# An antibody Fv against a DUF35 protein

This site on a DUF35 domain-containing protein poses a problem of mixed chemistry. Acidic and basic side chains lie among small nonpolar patches, across helix, strand and loop, so a binder must cover those patches without burying a charge unpaired.

Target sequence: MTNTYDKPLPTIDEYSKGYWALARQHQLSVQVCRHCGHRHFPASPVCPSCLSDVQTWEPVSGRGTLVSWATFHRAYWNAFRDDLPYHVCLIQLDDGPIVVGNFGNGIPDNVKMGMPMKVQFEDVTPDVSLARFVPA

Starting Fv: VH: QVQLVQSGAEVKKPGASVKVSCKASGYTFTDFFIHWVRQAPGQGLEWMGYIVPYNGETKYNEKFKGKATMTSDTSASTAYMELSSLRSDDTAVYYCARDAYRAPEMEYWGQGTTVTVSS VL: DIVMTQSPSTLSASVGDRVTITCKASQSIEDFLAWYQQKPGKAPKLLISDATSLQSGVPSRFSGSGSGTEFTLTISSLQPDDFATYFCQQLLTTPYTFGQGTKLEIK

The predicted pose of the binder on its target:
Amino acid sequence: MTNTYDKPLPTIDEYSKGYWALARQHQLSVQVCRHCGHRHFPASPVCPSCLSDVQTWEPVSGRGTLVSWATFHRAYWNAFRDDLPYHVCLIQLDDGPIVVGNFGNGIPDNVKMGMPMKVQFEDVTPDVSLARFVPA
Amino acid sequence: QVQLVQSGAEVKKPGASVKVSCKASGYTFTDFFIHWVRQAPGQGLEWMGYIVPYNGETKYNEKFKGKATMTSDTSASTAYMELSSLRSDDTAVYYCARDAYRAPEMEYWGQGTTVTVSS
Amino acid sequence: DIVMTQSPSTLSASVGDRVTITCKASQSIEDFLAWYQQKPGKAPKLLISDATSLQSGVPSRFSGSGSGTEFTLTISSLQPDDFATYFCQQLLTTPYTFGQGTKLEIK
């Protein structure tokens, strides 16, 4: 309990508070436009499809397929130096849009496009749980 | 004046189907979701799911997947819910309800449609 | 599914009484909670959104409080029109489950 998370934390604001409430319950969610029903992630003040500012959050299964990934060999903060190289993944959610995330247990040895993936949450503070992706 | 007017009561035999209608007026039908809620006799309320009239998409409570089918006709400003393979425990009042502005609370409700399933 | 449990199931009270109805969620729902009033043979009516926000046209004797897992609907001075069944509903996650209801009866 004495170790603190020393990486940048996301800002929890009014339009994203539903996401973080569900993430604390280890549920991945997407933004749903209350006008046109368009589902998207990451959070946006307006719907990218119809420009309505009336949006809510709804849970998704947390399952998807790996579309692609990239590896980064540089860090912009000291807290990430021990995590190099780190990997960013694109996940096509089964019941939502494509999302960007990180692998929860590093890049899988058998990584390939199209492999099944699932969400796993990392509880970094009492208020912040971060979505990670691992092989299903 | 926002108003949701539902079709009349139905008496059905087990195994039949029923289609309940919910006609909306007083607002732009495609701007808000329509929820369906059931209330069995003497019981509480159960959320069944919603339909998005703008694009026709639906979200079901898993309990009612395969039992209920929600559709809409935007030219008639009308939402529908069809119940299939009726059983006696499908006897209930079925309500349609519209989203509140900016939230999924059910601000406006239809008058309810009683569906009775008996042999 | 998040289970919503109301207490009491039935409440007997007189006109002018202050009454409270509680609603407990099986897990935290933050402030994503609504309260509804239902009279016999009628559709529910939305009273309170976001745990505390009174809907337009709802008398000020109604108030909501709470967050997380415990919530309270309070009627400060009961009127004859307030005898009804009251439901809470959580709106954090689908399915949007309701409490079982609290019937408020005249004493």
């Amino acid at each position: 309990m004495t170790n603190t998370y020393d990486k940048p934390l996301p800002t929890i604001d009014e339009y994203s508070k539903g996401y973080w409430a569900l993430a604390r319950q280890h549920q991945l969610s997407v933004q749903v436009c209350r006008h046109c029903g368009h589902r998207h992630f990451p959070a946006s003040p307006v719907c990218p499809s119809c420009l309505s500012d009336v949006q809510t959050w709804e849970p998704v299964s947390g399952r998807g397929t790996l579309v692609s990934w990239a590896t980064f060999h540089r860090a912009y903060w000291n807290a990430f130096r021990d995590d190099l190289p780190y990997h960013v993944c694109l996940i096509q959610l089964d019941d939502g849009p494509i999302v960007v995330g990180n692998f929860g247990n590093g890049i899988p040895d058998n990584v390939k496009m199209g492999m099944p993936m699932k969400v796993q949450f990392e509880d970094v503070t009492p208020d912040v749980s971060l979505a990670r992706f691992v092989p299903a | 004046q926002v108003q949701l007017v539902q079709s009349g009561a139905e008496v059905k035999k087990p195994g039949a189907s029923v289609k309940v209608s919910c006609k909306a007026s007083g607002y732009t039908f495609t701007d808000f979701f329509i929820h369906w809620v059931r209330q069995a006799p003497g019981q509480g309320l159960e959320w069944m799911g919603y339909i998005v009239p703008y694009n026709g998409e639906t979200k079901y409570n898993e309990k009612f997947k395969g039992k209920a089918t929600m559709t809409s006709d935007t030219s008639a400003s009308t939402a529908y819910m069809e119940l299939s393979s009726l059983r006696s425990d499908d006897t209930a009042v079925y309500y349609c309800a519209r989203d509140a502005y900016r939230a999924p609370e059910m601000e406006y409700w239809g008058q309810g449609t009683t569906v009775t399933v008996s042999s | 599914d998040i289970v919503m449990t109301q207490s009491p199931s039935t409440l007997s009270a007189s006109v002018g009484d202050r009454v409270t109805i509680t609603c407990k969620a099986s897990q935290s729902i933050e402030d994503f909670l609504a309260w509804y009033q239902q009279k016999p043979g009628k559709a529910p009516k939305l009273l309170i959104s976001d745990a505390t926000s009174l809907q337009s046209g709802v008398p000020s004797r109604f108030s909501g409080s709470g967050s997380g897992t415990e919530f309270t609907l309070t009627i400060s001075s009961l009127q004859p029109d307030d005898f009804a069944t009251y439901f809470c509903q959580q709106l954090l996650t689908t399915p949007y489950t309701f409490g079982q209801g609290t019937k408020l009866e005249i004493k």

All structures and binding outcomes here are computational predictions, not measurements. Numbering runs sequentially along each chain, and every round builds on the best design so far.

## The target loop and the rim of the site

Round 1 makes the heavy-chain swaps p.Asp31Ser/p.Phe33Asn, and the variant is predicted to bind far less tightly than the start. Originally, heavy-chain Asp31 hydrogen-bonds to target His35, while heavy-chain Phe33 covers target Val32, Arg34 and Gly37. The variant cannot be placed reliably. Losing the aromatic cover is a plausible cause, though the swaps are not separated. We keep the start.

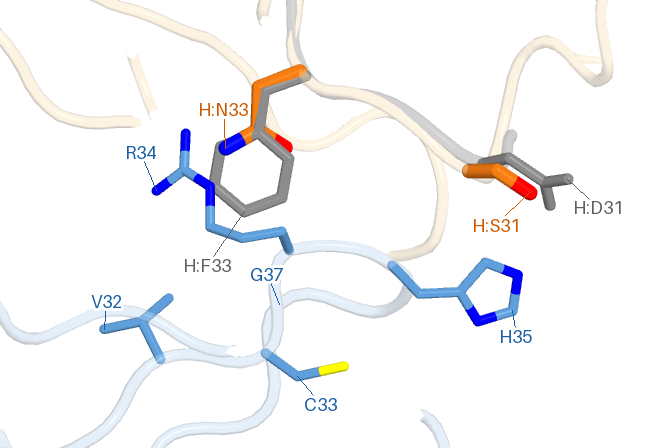
Heavy-chain p.Asp31Ser/p.Phe33Asn laid onto the earlier pose, with old side chains gray, new ones orange, and target residues, including Arg34 and His35, blue. The close-ups each come from a single predicted structure, whose polar contacts are dashed; a bond that most other predictions lack is treated as absent in the text.

In round 2, heavy-chain p.Pro53Ile/p.Tyr101Lys with light-chain p.Thr93Ala looks like a large improvement in predicted binding. Light-chain Thr93 only grazes target Leu22, Gln27 and Pro59, whereas alanine settles against Pro59. Light-chain Leu92 also gains target Gly18 and Ala21, and heavy-chain Pro104 meets target Thr56.

The smaller residue may let the Fv sit closer, but the heavy-chain swaps could contribute, even though position 53 makes no lasting contact and lysine at 101 loosens the tyrosine's contact with target Val54. All three swaps carry forward.

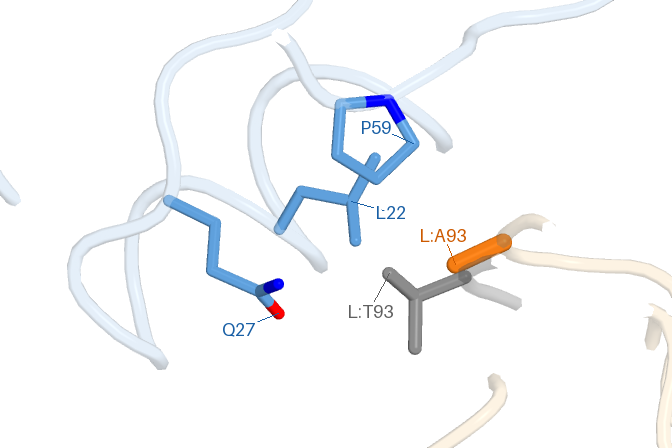
Light-chain p.Thr93Ala beside target Leu22, Gln27 and Pro59.

Round 3 tries heavy-chain p.Tyr54Phe/p.Asp99Ile, and the better predicted binder remains the best design so far. Isoleucine still touches target Arg34 but cannot replace the aspartate's salt bridge. Phenylalanine keeps the tyrosine's contact with target Cys36 and loses target His35. Heavy-chain Phe32 picks up that histidine, but heavy-chain Asp31 and Asn55 lose their hydrogen bonds to the loop. The cost probably lies in these polar contacts.

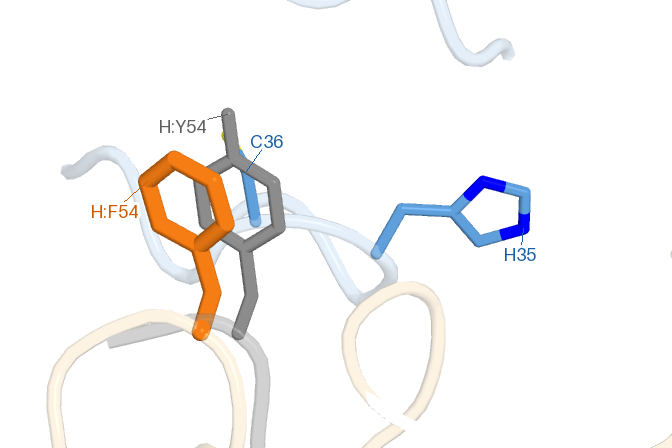
Heavy-chain p.Tyr54Phe with target His35 and Cys36.

## The helical face and the loop together

For round 4, heavy-chain p.Phe33Glu/p.Arg102Tyr with light-chain p.Glu30Ile, modelled binding deteriorates sharply. No dependable pose emerges. Besides the ring at heavy-chain 33, the swaps remove the salt bridges from heavy-chain Arg102 to target Asp53 and from light-chain Glu30 to target Arg24. Any of these losses could matter.

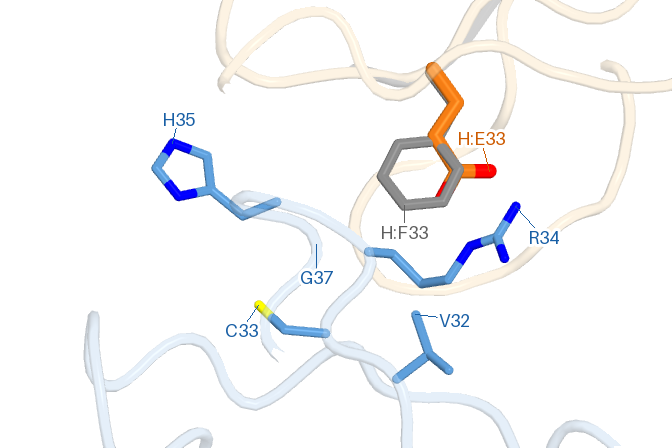
Heavy-chain p.Phe33Glu laid onto the earlier pose, near target Val32, Arg34 and Gly37.

Looking at round 5, heavy-chain p.Phe33Trp with light-chain p.Gln27Glu/p.Leu92Tyr, the computed verdict is strongly unfavorable. Beforehand, light-chain Gln27 rests on target Gln25, and light-chain Leu92 fits against target Gly18, Ala21 and Leu22. Larger rings may crowd the helix or the loop, but the variant's placement is too uncertain to tell.

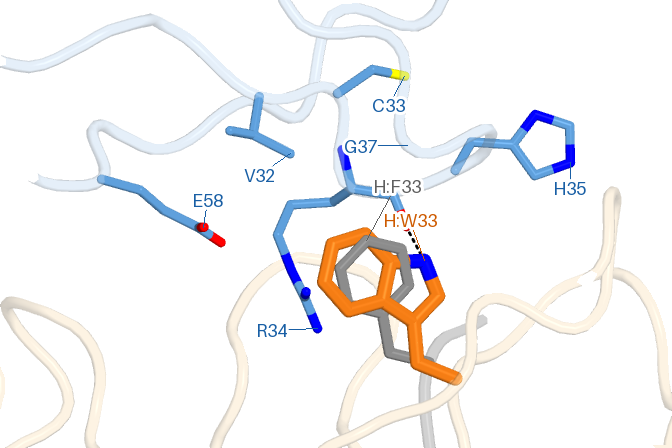
Heavy-chain p.Phe33Trp with target Arg34, Gly37 and Glu58.

Once round 6 introduces heavy-chain p.Asp31Phe and light-chain p.Phe32Asp/p.Leu92Tyr, the predicted interaction weakens greatly. Light-chain Phe32 normally lies over target Lys17 and Gly18, where glycine leaves room for a ring that aspartate would replace poorly. Tyrosine at light-chain 92 again accompanies an unresolved pose, which makes it suspect without isolating it.

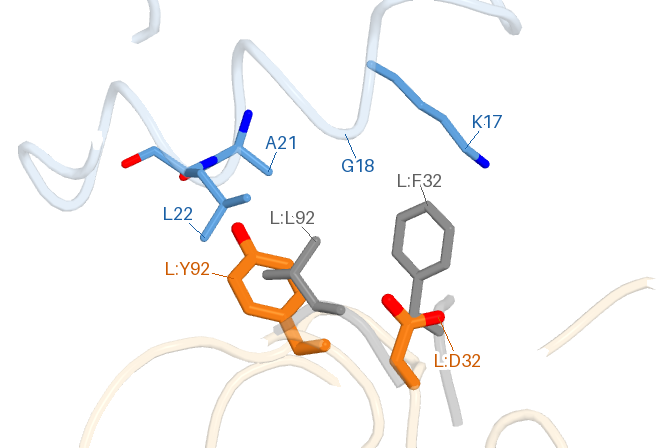
Light-chain p.Phe32Asp/p.Leu92Tyr with target Lys17, Gly18, Ala21 and Leu22.

## Around the strands and their edges

The round 7 variant, heavy-chain p.Phe33Leu/p.Val52Gln, is expected to bind far less tightly than the best design so far. Both original side chains press against target Gly37, and the variant finds no convincing pose. Leucine lacks the flat ring and glutamine is longer and more polar than valine, so either could spoil that close fit.

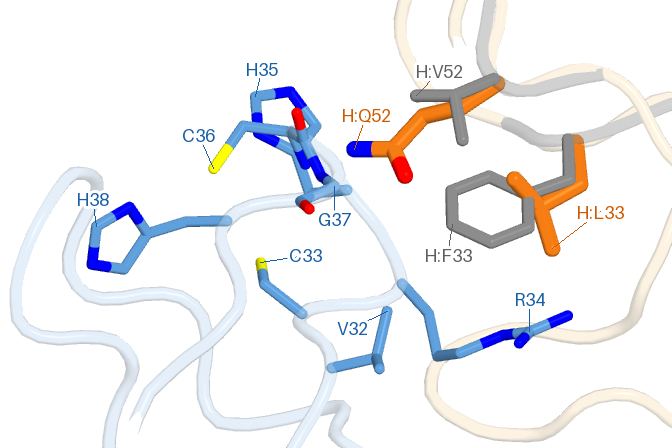
Heavy-chain p.Phe33Leu/p.Val52Gln laid onto the earlier pose, along target Val32 through His38.

In round 8, heavy-chain p.Phe33Ser/p.Ala103Trp with light-chain p.Tyr96Asn looks like a step backward in the prediction. Serine trades the ring's packing for a hydrogen bond to the backbone of target Arg34, and heavy-chain His35 also bonds to that residue, perhaps cushioning the loss. Meanwhile, heavy-chain Tyr50 lets go of target Glu58. The other two swapped positions stay marginal.

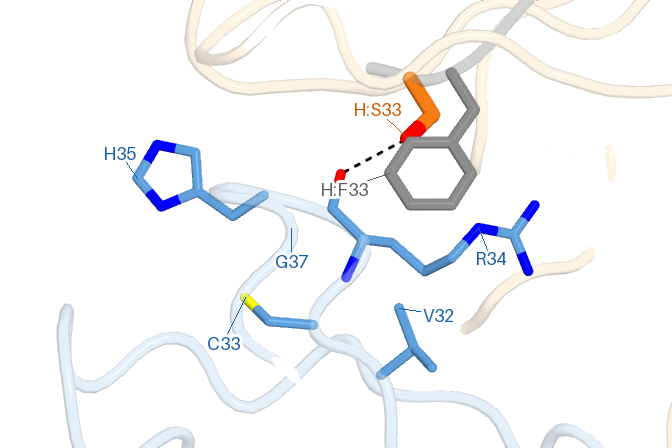
Heavy-chain p.Phe33Ser near target Val32, Arg34 and Gly37.

Between the best design so far and round 9's light-chain p.Glu30Tyr/p.Thr94Trp, the former is by far the better predicted binder. Light-chain Glu30 touches target Ala21 and pairs with target Arg24, while light-chain Thr94 sits against target Glu58. With no trustworthy pose for the variant, lost charge pairing and excess bulk are both possible explanations.

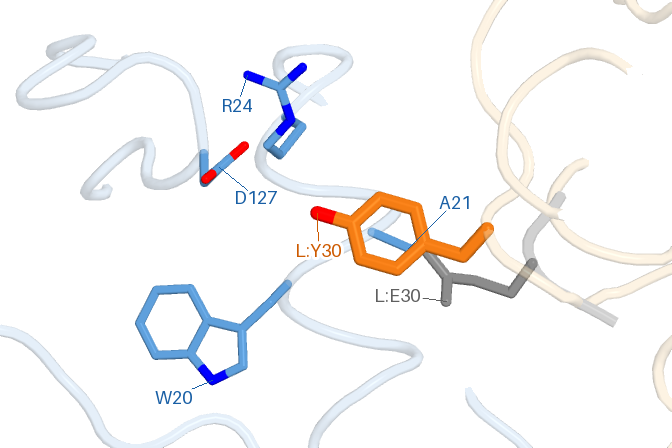
Light-chain p.Glu30Tyr with target Trp20, Ala21, Arg24 and Asp127.

For round 10, heavy-chain p.Tyr54Lys/p.Pro104Asp with light-chain p.Ala93Ile, computed binding deteriorates severely. Charges replace a tyrosine lying on target His35 and Cys36 and a proline lying on target Thr56, while a branched side chain replaces the methyl against target Pro59. Each could disturb packing, but the new arrangement is uncertain.

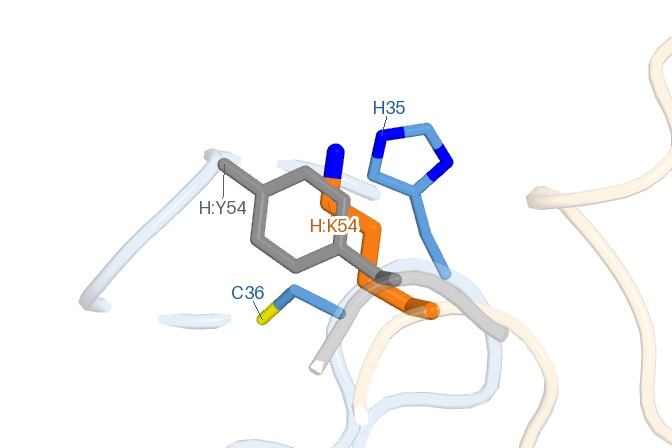
Heavy-chain p.Tyr54Lys with target His35 and Cys36.

On round 11, heavy-chain p.Asp99Gln with light-chain p.Ala93Ile, the predicted verdict is strongly unfavorable. There is no reliable pose to inspect, but glutamine cannot balance the charge of target Arg34. Isoleucine, branched like the starting threonine, may also be too bulky beside target Pro59. The round 2 design stands.

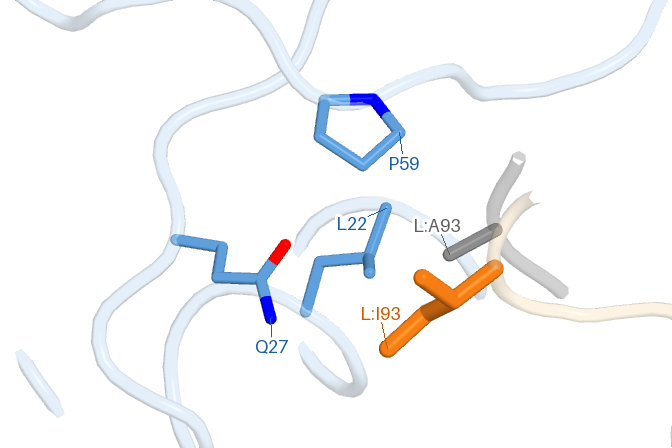
Light-chain p.Ala93Ile with target Leu22, Gln27 and Pro59.

## The heavy chain around target Arg34 and His35

Once round 12 introduces heavy-chain p.Asp31Ser/p.Lys101Glu, the modelled interaction strengthens. Serine keeps the hydrogen bond to target His35 with less packing, and glutamate, like lysine, only brushes target Val54. These contacts do not explain the gain. Both swaps carry forward, and the tolerance of serine here points to the phenylalanine swap as the likelier trouble in round 1.

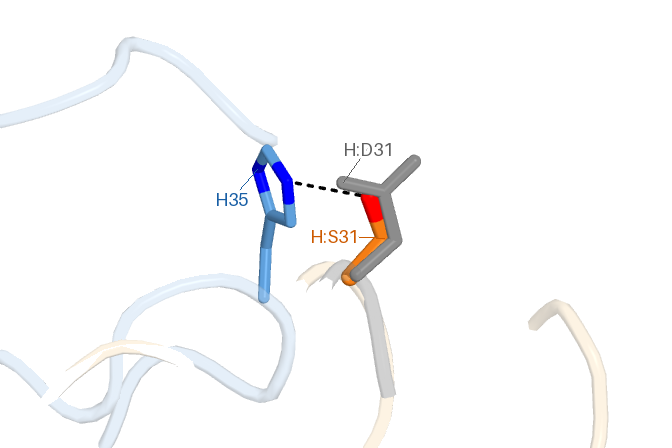
Heavy-chain p.Asp31Ser beside target His35.

In round 13, heavy-chain p.Tyr50Asp/p.Ala103Gly looks like an improvement in predicted binding. The tyrosine packs against and hydrogen-bonds to target Glu58. Aspartate instead forms a salt bridge with target Arg34, joining heavy-chain Asp99. Fuller pairing of that arginine is a reasonable explanation, although glycine, still only skimming target Val54, could help through loop flexibility. Both swaps are kept.

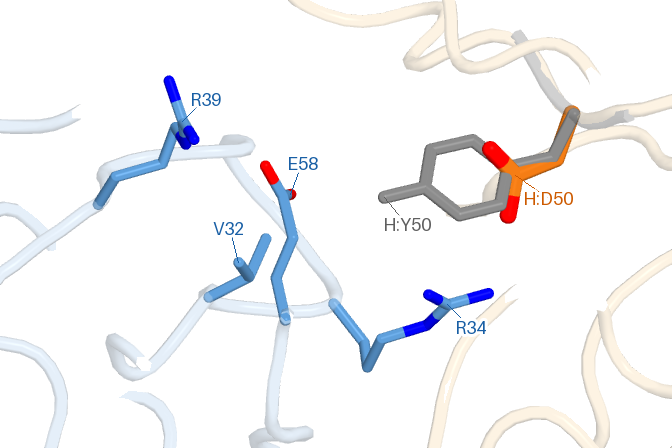
Heavy-chain p.Tyr50Asp among target Val32, Arg34, Arg39 and Glu58.

Round 14 combines heavy-chain p.Phe33Leu/p.Asp99Leu with light-chain p.Ala93Ser, and the best design so far is much the better predicted binder. Both leucines touch target Arg34, but the salt bridge from heavy-chain 99 and the ring's contact with target Gly37 are gone. Serine still meets target Pro59. New packing on target His35 and Cys36 apparently cannot compensate.

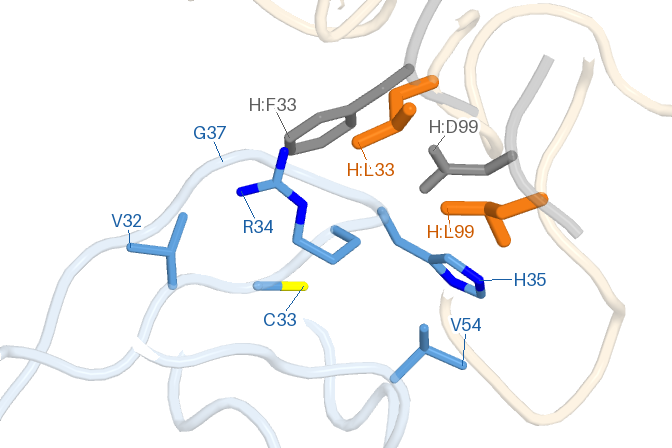
Heavy-chain p.Phe33Leu/p.Asp99Leu with target Arg34, Gly37 and Val54.

## The whole interface

The round 13 design ranks highest, with predicted binding far better than the start. It carries heavy-chain p.Asp31Ser/p.Tyr50Asp/p.Pro53Ile/p.Tyr101Glu/p.Ala103Gly and light-chain p.Thr93Ala.

Final Fv: VH: QVQLVQSGAEVKKPGASVKVSCKASGYTFTSFFIHWVRQAPGQGLEWMGDIVIYNGETKYNEKFKGKATMTSDTSASTAYMELSSLRSDDTAVYYCARDAERGPEMEYWGQGTTVTVSS VL: DIVMTQSPSTLSASVGDRVTITCKASQSIEDFLAWYQQKPGKAPKLLISDATSLQSGVPSRFSGSGSGTEFTLTISSLQPDDFATYFCQQLLATPYTFGQGTKLEIK

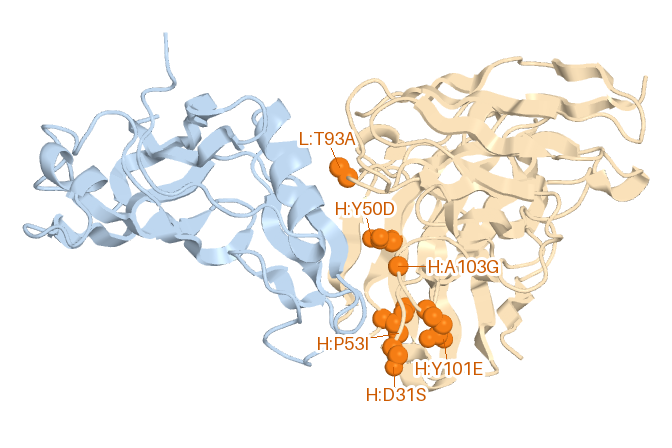
The final complex, with the target pale blue, the binder pale orange, and side chains that differ from the start as orange spheres.

Because the swaps always come in groups, preferences at single positions are inferences. On the heavy chain, the predictions favor aspartates at 50 and 99 around target Arg34, with Phe33 and Val52 against target Gly37. Heavy-chain Tyr54 and Asn55 hold target Cys36, while heavy-chain Lys59 and Arg102 pair with target Glu58 and Asp53.

On the helical face, they favor light-chain Phe32 and Leu92 for packing, flanked by light-chain Glu30 and Asp31 opposite target Arg24 and Lys17. A small alanine at light-chain 93 suits target Pro59. They argue against replacing heavy-chain Phe33, trading salt bridges for nonpolar contact, or adding bulk at light-chain 92 to 94.